A phenylalanine on one of the target's helices joins nearby isoleucines and a leucine to form a hydrophobic patch beside a set of β-strands. The target is a putative ABC transport protein, the ATP-binding component, from an unclassified Rhodococcus, and the sequence may cover only one domain of it. The binder is a 77-residue miniprotein. Every structure and binding effect described here, however plausible, is computed and not measured.

Target sequence: MLIARALMPEPKLLLLDEPSTGLDLAAREQLLTALDQVRRENPRLASVLVTHHIEEIPASTTHAILIRRGQVLAQGPIGEVLTSVRISECFEHGIEISAHHGRWAARALASV

Starting binder sequence: PSLAERIMDVLERVLREAPGESSESFRRLTADRILEVFEGEPEEVAERFAEALGDIVVNLRSRPGAIVAFFNEDDDQ

Computed backbone of the complex, before any changes:
């Protein structure tokens, strides 16, 4: 029975489409901690997470693509891709970002 | 290249190659390219991921901006 034993598969890909939508701050941080632990326990597992909230990016993220209006704005190692200029262009609003221990934060800027 | 890098390359190429194409064209192109990434895997597994990533590409067109984050690629530095 090839399918009935799926409870112990070796997953190859984890695909998450806006997984933190609707969560409060504590629940979001618990989810991100759990995702980091799943990846730690499964080092061969590839993961793809889609979000429009930079705070939802887990600390273990290695690469990113920025997409604006369905087109690639930038892609590559996340430290090279995520800049305030590019994030501002991506979301069409003045945004300053910062990083602390691999986690990202964003703050809207006034139009000055 | 790692599985995540191959998926990243597919998404980048699909979105770059067909700007202005219909959502169905993006879905189909994405699905075709992902099936190549999962060549050698069970057909059902490859089709499930191809469908899911095709849906994601279509949804990305409806938003002004998005971030696609990738994990656990080649980071043994």
């Amino acid at each position: 029975m090839l399918i009935a034993r799926a409870l112990m598969p070796e997953p190859k890909l984890l695909l998450l489409d806006e997984p933190s939508t609707g969560l409060d701050l504590a629940a979001r941080e618990q989810l991100l901690t759990a995702l980091d632990q799943v990846r730690r326990e499964n080092p061969r597992l590839a993961s793809v997470l889609v979000t429009h909230h930079i705070e939802e990016i887990p600390a273990s993220t290695t690469h990113a693509i920025l997409i604006r209006r369905g087109q690639v704005l930038a892609q590559g190692p996340i430290g090279e891709v995520l800049t305030s200029v590019r994030i501002s262009e991506c979301f069409e609003h003045g945004i300053e970002i910062s990083a602390h221990h691999g986690r990202w934060a964003a703050r809207a800027l006034a139009s000055v | 290249p790692s599985l995540a890098e191959r998926i990243m390359d597919v998404l980048e190429r699909v979105l770059r190659e067909a700007p202005g194409e219909s959502s169905e064209s993006f879905r189909r192109l994405t699905a075709d390219r992902i099936l190549e990434v999962f060549e050698g895997e069970p057909e059902e597994v490859a089709e499930r991921f191809a469908e899911a990533l095709g849906d994601i590409v279509v949804n990305l067109r409806s938003r002004p901006g998005a971030i696609v984050a990738f994990f656990n690629e080649d980071d043994d530095q």

In the starting model, binder residues 66 to 71 form a strand that makes backbone hydrogen bonds with target S47 to T51 on one side and target T62 to I67 on the other. From this strand, binder I67 reaches the phenylalanine, target F91. The binder's first and third helices cover neighbouring target residues, among them L13, L15, I65 and V72. Each step alters the working design, the best one found up to that point.

The first step, F49->Q in the binder's third helix, leaves predicted affinity about level. The phenylalanine rests against target L13, and glutamine keeps that contact while adding a hydrogen bond to the L13 backbone. The polar bond may offset the loss of aromatic surface. The starting sequence remains the working design.

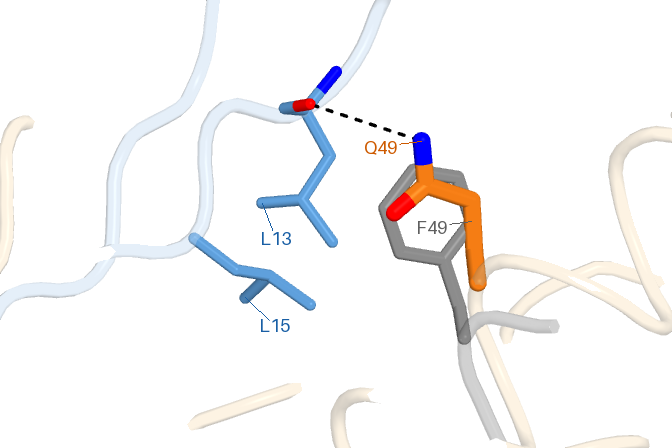
F49->Q beside target L13 and L15, with the old side chain in gray, the new one in orange and target residues in blue. Each close-up shows one of several predicted models, with close polar atoms joined by dashes; some don't hold up in repeat predictions, and the text doesn't count them.

Together, A4->L and V68->I make no appreciable difference to the modelled interface. In the first helix, leucine reaches target H63, where alanine only grazed target A46. On the strand, isoleucine keeps the contact with target V50 and extends to target I67. Binder L3 and E41 meanwhile lose their packing against target K12, so gains and losses may cancel. Neither substitution is kept.

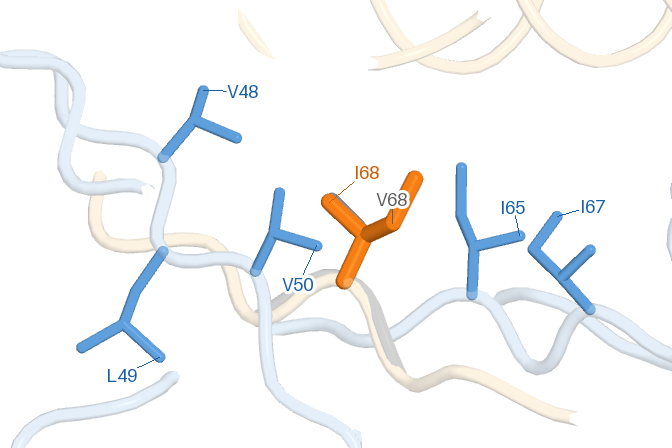
V68->I among target V48, L49, V50, I65 and I67.

With F71->Q, at the end of the binder's strand, predicted affinity rises. The phenylalanine lay among target R39, S47, P58, S60 and T61, a largely polar group. Glutamine preserves the backbone pairing with S47, stays close to R39 and S60, and adds hydrogen bonds to R39 and S47. An amide probably suits this setting because it can satisfy polar groups that a ring merely covers. Q71 enters the working design.

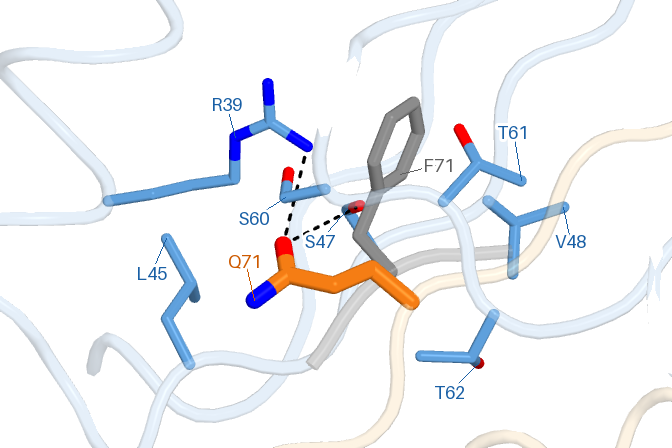
F71->Q with target R39, S47, S60 and T61 around it.

Combining I67->V with N72->H gives a poorer predicted binder. Binder I67 touches target I54, I57, L66 and F91, whereas valine, shorter by one carbon, reaches only L66 and F91. Histidine, in the loop after the strand, retains the backbone hydrogen bond to target T62. An underfilled hydrophobic patch is the likelier cause, although the paired test cannot separate the two, and both are dropped.

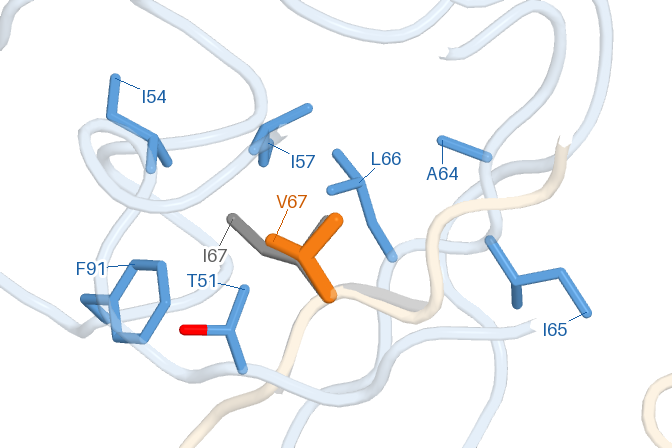
I67->V facing target I54, I57, L66 and F91.

When F49->Q is made in the design carrying Q71, the modelled interaction gets weaker. Here the phenylalanine touches both target M8 and L13. Glutamine again bonds to the L13 backbone but gives up the packing against both residues. The ring appears to have more to lose in this background, and F49 stays.

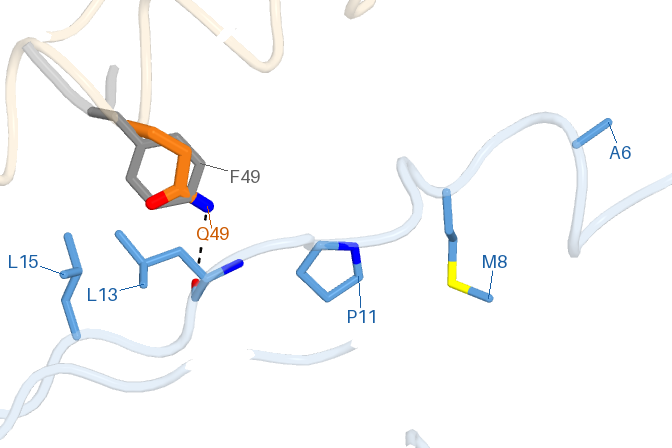
F49->Q near target M8, P11, L13 and L15.

Predicted affinity falls sharply with E73->P, in the loop beyond the binder's strand. Glutamate lies against target R44 and A46, and proline keeps those neighbours while adding L45, so the local contacts do not explain the loss. Proline restricts the backbone, lacks an amide hydrogen and removes a negative charge near an arginine, any of which might matter. The working design keeps E73.

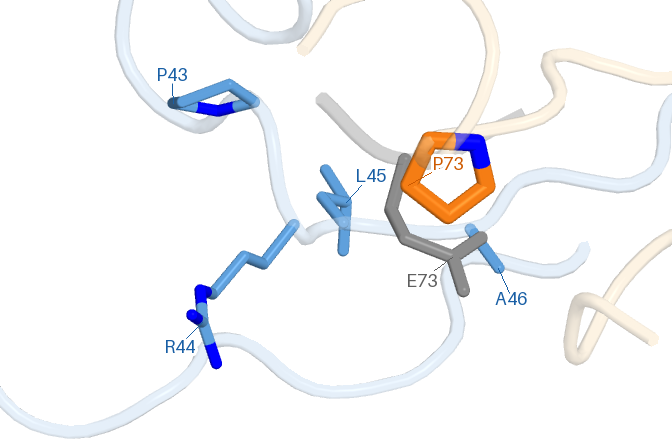
E73->P alongside target P43, R44, L45 and A46.

The step that pairs L3->Y with L53->F makes the modelled interface deteriorate markedly. Position 3, in the first helix, still touches target K12, and position 53, in the third, still touches target L15. With the same partners before and after, the cause is unclear. Either ring could be too bulky for the space a leucine occupied, and neither is carried forward.

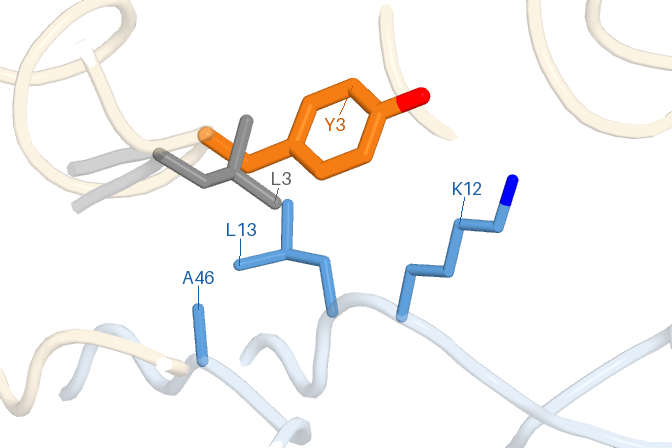
L3->Y next to target K12, L13 and A46.

F70->Y, on the binder's strand, yields a poorer predicted binder. Tyrosine reproduces the contacts of phenylalanine with target V48, H63, A64 and I65, along with its backbone hydrogen bonds. The added hydroxyl finds no target partner, however, and binder E5 and M8 lose touch with target H63. An unsatisfied polar group may be disturbing the packing where helix and strand meet. F70 is retained.

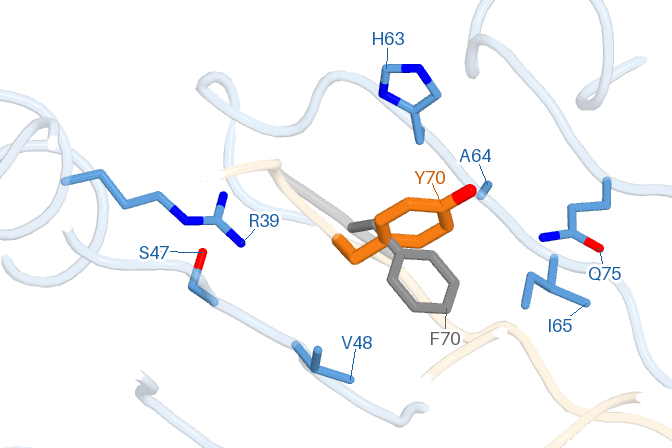
F70->Y among target V48, H63, A64 and I65.

After R48->F in the third helix, predicted affinity is essentially unchanged. The arginine only brushes target M8, and the phenylalanine makes no lasting contact with the target. Hydrophobic surface seems to earn nothing without a partner to cover, and the substitution is set aside.

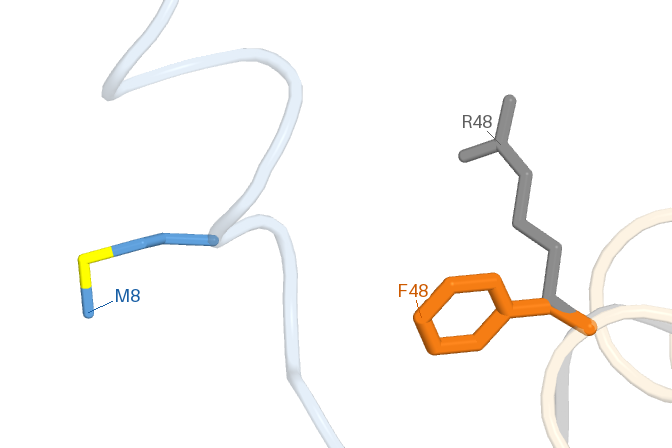
R48->F near target M8.

The modelled interaction also holds steady with V45->M, about a turn earlier in the same helix. Valine and methionine both touch target M8, and the longer chain finds no additional partner. The position appears to accept either nonpolar residue, and the working design keeps valine.

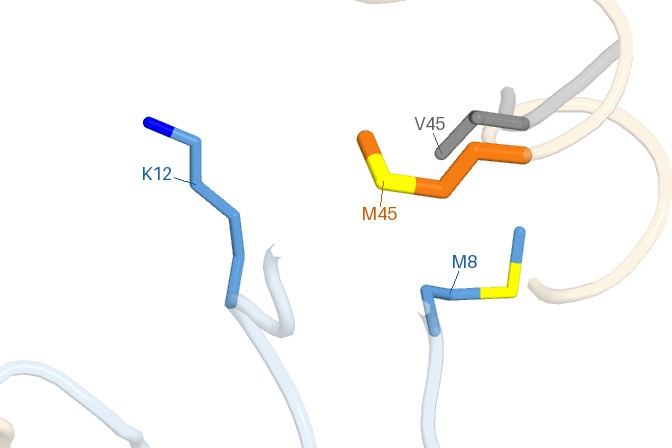
V45->M beside target M8 and K12.

A66->L, near the start of the binder's strand, makes the modelled interaction much weaker. Alanine pairs through its backbone with target I67. Leucine instead bonds to target T51 and touches T51, I54 and L66, taking over part of the role of binder I67. That residue loses its own bond to T51, and binder P64 loses its bond to target R69. The larger side chain seems to pull the strand out of register, so A66 stays.

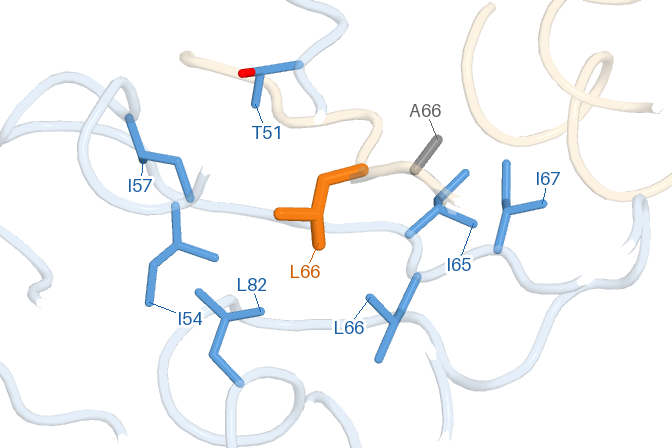
A66->L with target T51, I54, L66 and I67.

With L15->H in the binder's first helix, the design is a far poorer predicted binder. Leucine sits against the nonpolar target residues I67 and V72. Histidine leaves them to hydrogen-bond with target Q71, and the whole pose shifts, parting binder I7 from target L13 and binder M8 from target H63. The new bond apparently cannot replace a hydrophobic contact that helps position the helix. The leucine is kept.

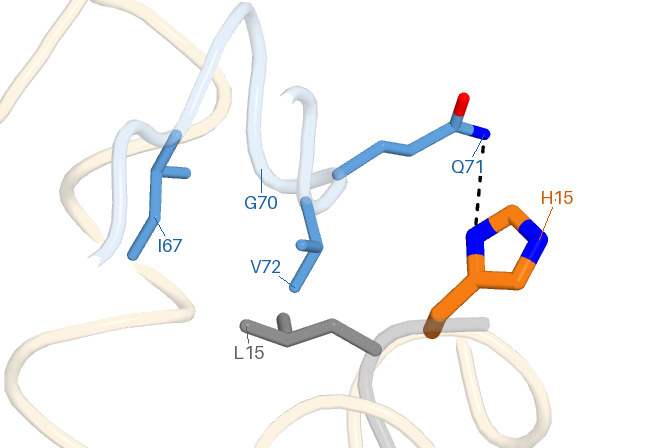
L15->H near target I67, G70, Q71 and V72.

The modelled interface improves when E12->A and R63->S are made together. In the first helix, alanine largely withdraws from target V72 and Q75, and binder R16 now hydrogen-bonds to Q75. In the loop before the strand, serine gives up the arginine's salt bridges to target D17 and E18 but pairs through its backbone with target G70. Binder G65 also gains a backbone hydrogen bond to target H52. Smaller side chains may let the loop and helix settle more favorably, though neither substitution can be credited alone. Both join Q71 in the working design.

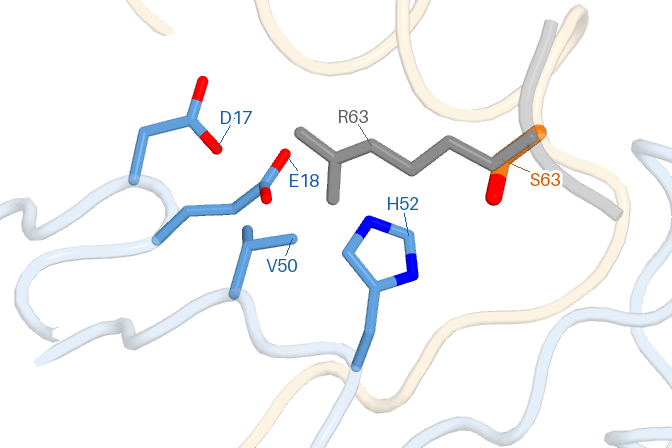
R63->S with target D17, E18, V50 and H52.

On this new background, F49->Q with N72->I leaves predicted affinity much as it was. Glutamine maintains the contact with target L13. Isoleucine keeps the backbone hydrogen bond to target T62 but trades the asparagine's side-chain bond to T62 for contact with target H63. The exchange appears roughly even, and the pair is not adopted.

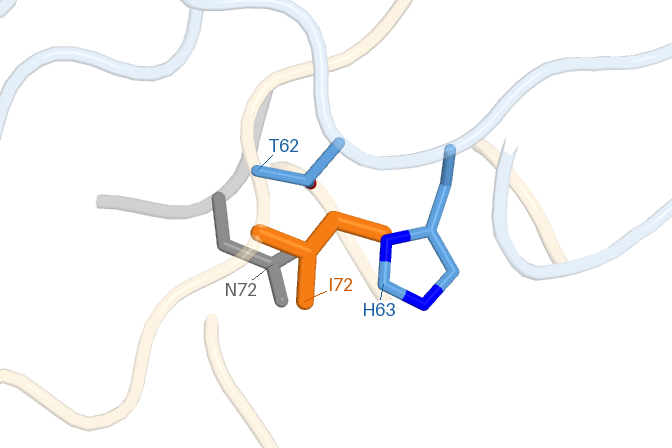
N72->I beside target T62 and H63.

Pairing F49->Q with F70->Y makes the modelled interface deteriorate. Glutamine touches target L13 and bonds to its backbone, while tyrosine keeps the partners of F70. As with tyrosine alone, binder E5 and M8 lose target H63. The repetition points toward the hydroxyl, although the glutamine may contribute, and both are discarded.

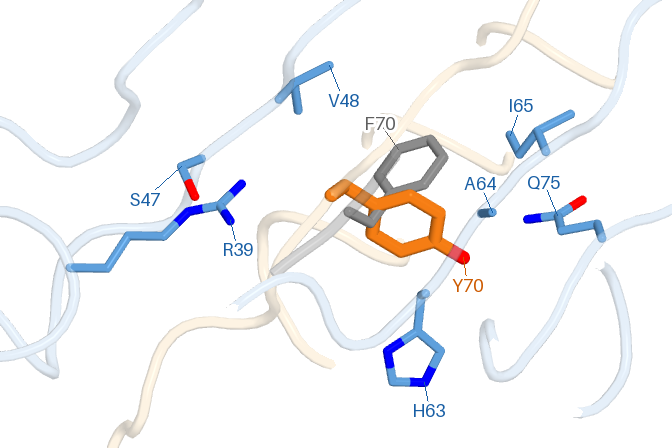
F70->Y surrounded by target V48, H63, A64 and I65.

F38->L together with F49->Q produces neither a better nor a poorer predicted binder. F38, in the second helix, only skims target L13, and leucine there has no consistent target partner. Q49 bonds to the L13 backbone and touches both target L13 and L15, which may compensate for the missing ring. The working design is unchanged.

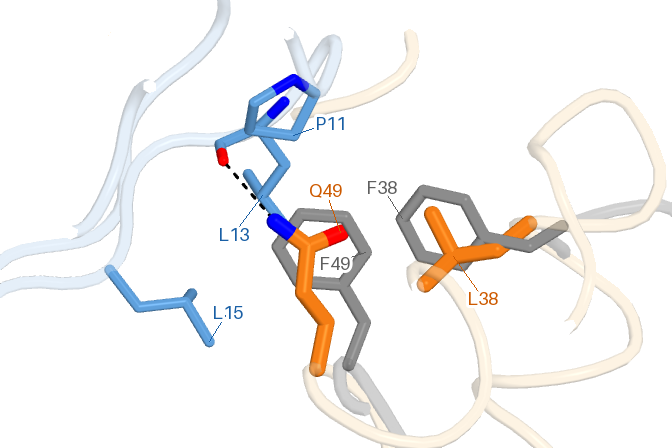
F49->Q and F38->L near target P11, L13 and L15.

Predicted affinity hardly moves with E5->S in the first helix. The glutamate lies against target H63 and hydrogen-bonds to it, while serine makes no persistent target contact. This bond therefore seems dispensable, and its loss is unlikely by itself to explain the tyrosine results. With nothing gained, E5 remains.

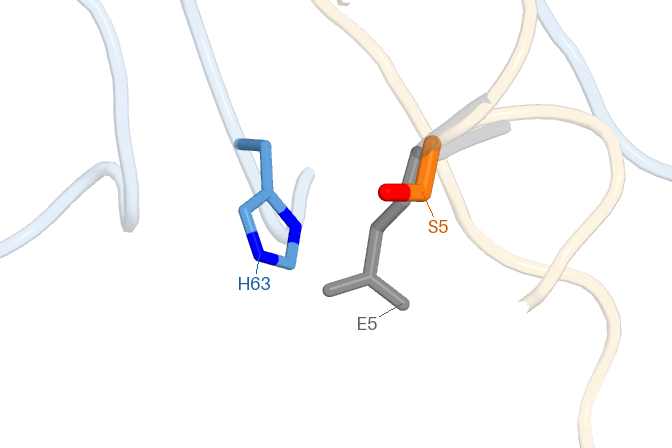
E5->S beside target H63.

When F70->Y is combined with E73->P, predicted affinity falls steeply. Tyrosine holds the same target partners as phenylalanine, but binder M8 again leaves target H63. Proline touches target R44 and loses A46. Each substitution was unfavorable alone, and the size of the drop resembles that seen with proline. Neither is kept.

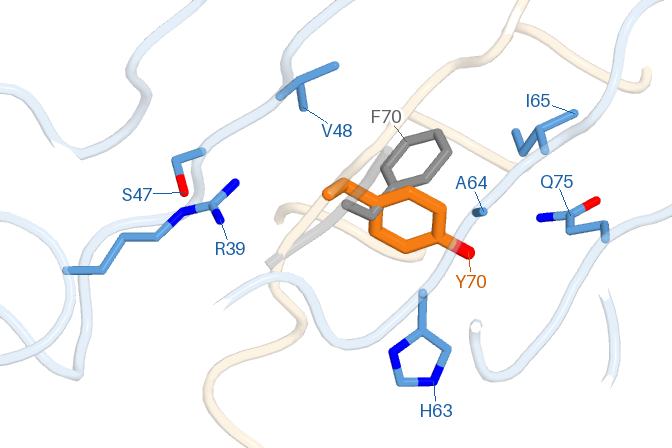
F70->Y against target V48, H63, A64 and I65.

L53->K, in the third helix, gives a far poorer predicted binder. Leucine rests against target L15, whereas the lysine variant cannot be placed on the target with any confidence, so its contacts are unknown. Burying a charge at a nonpolar contact plausibly disrupts the interface or the binder's own fold. L53 stays.

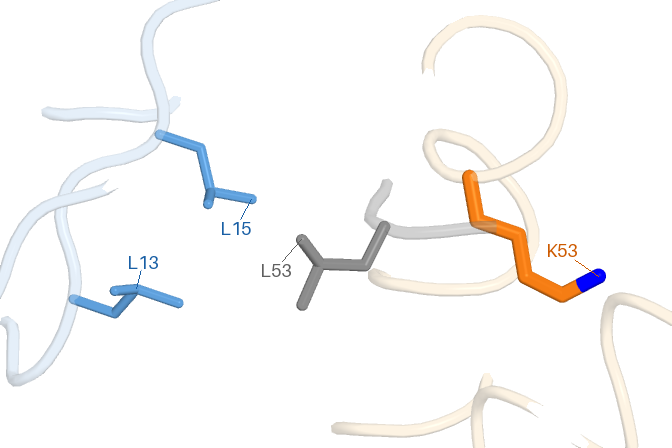
L53->K near target L13 and L15, with the variant laid onto the earlier design's pose.

The best design overall carries E12->A, R63->S and F71->Q. It is a far better predicted binder than the starting sequence, and its interface is modelled with confidence.

Final binder sequence: PSLAERIMDVLARVLREAPGESSESFRRLTADRILEVFEGEPEEVAERFAEALGDIVVNLRSSPGAIVAFQNEDDDQ

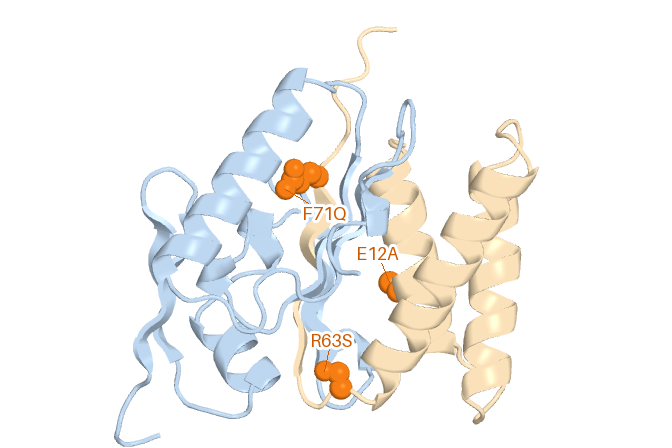
The whole final complex, with the target in pale blue, the binder in pale orange and the side chains that differ from the start as orange spheres.

The predictions favor a binder whose strand, at positions 66 to 71, stays paired in register with the target's strands. Along it they prefer a small residue at 66, phenylalanine over tyrosine at 70, and glutamine over phenylalanine at 71, where the target surface around R39 and S47 is polar. Isoleucine at 67 appears to suit the patch around target F91, though valine was tried only in a pair. The helices are best served by leucine at binder position 15, near target V72, and at 53, against target L15. Small residues at 12 and 63 are favored in combination, even at the cost of salt bridges.

Binder positions 5, 45 and 48 tolerate the changes tried without predicted gain, and glutamine at 49 is neutral or unfavorable depending on the background. The models argue against bulk at 66, histidine at 15, lysine at 53, proline at 73, and aromatic rings introduced at 3 and 53 together.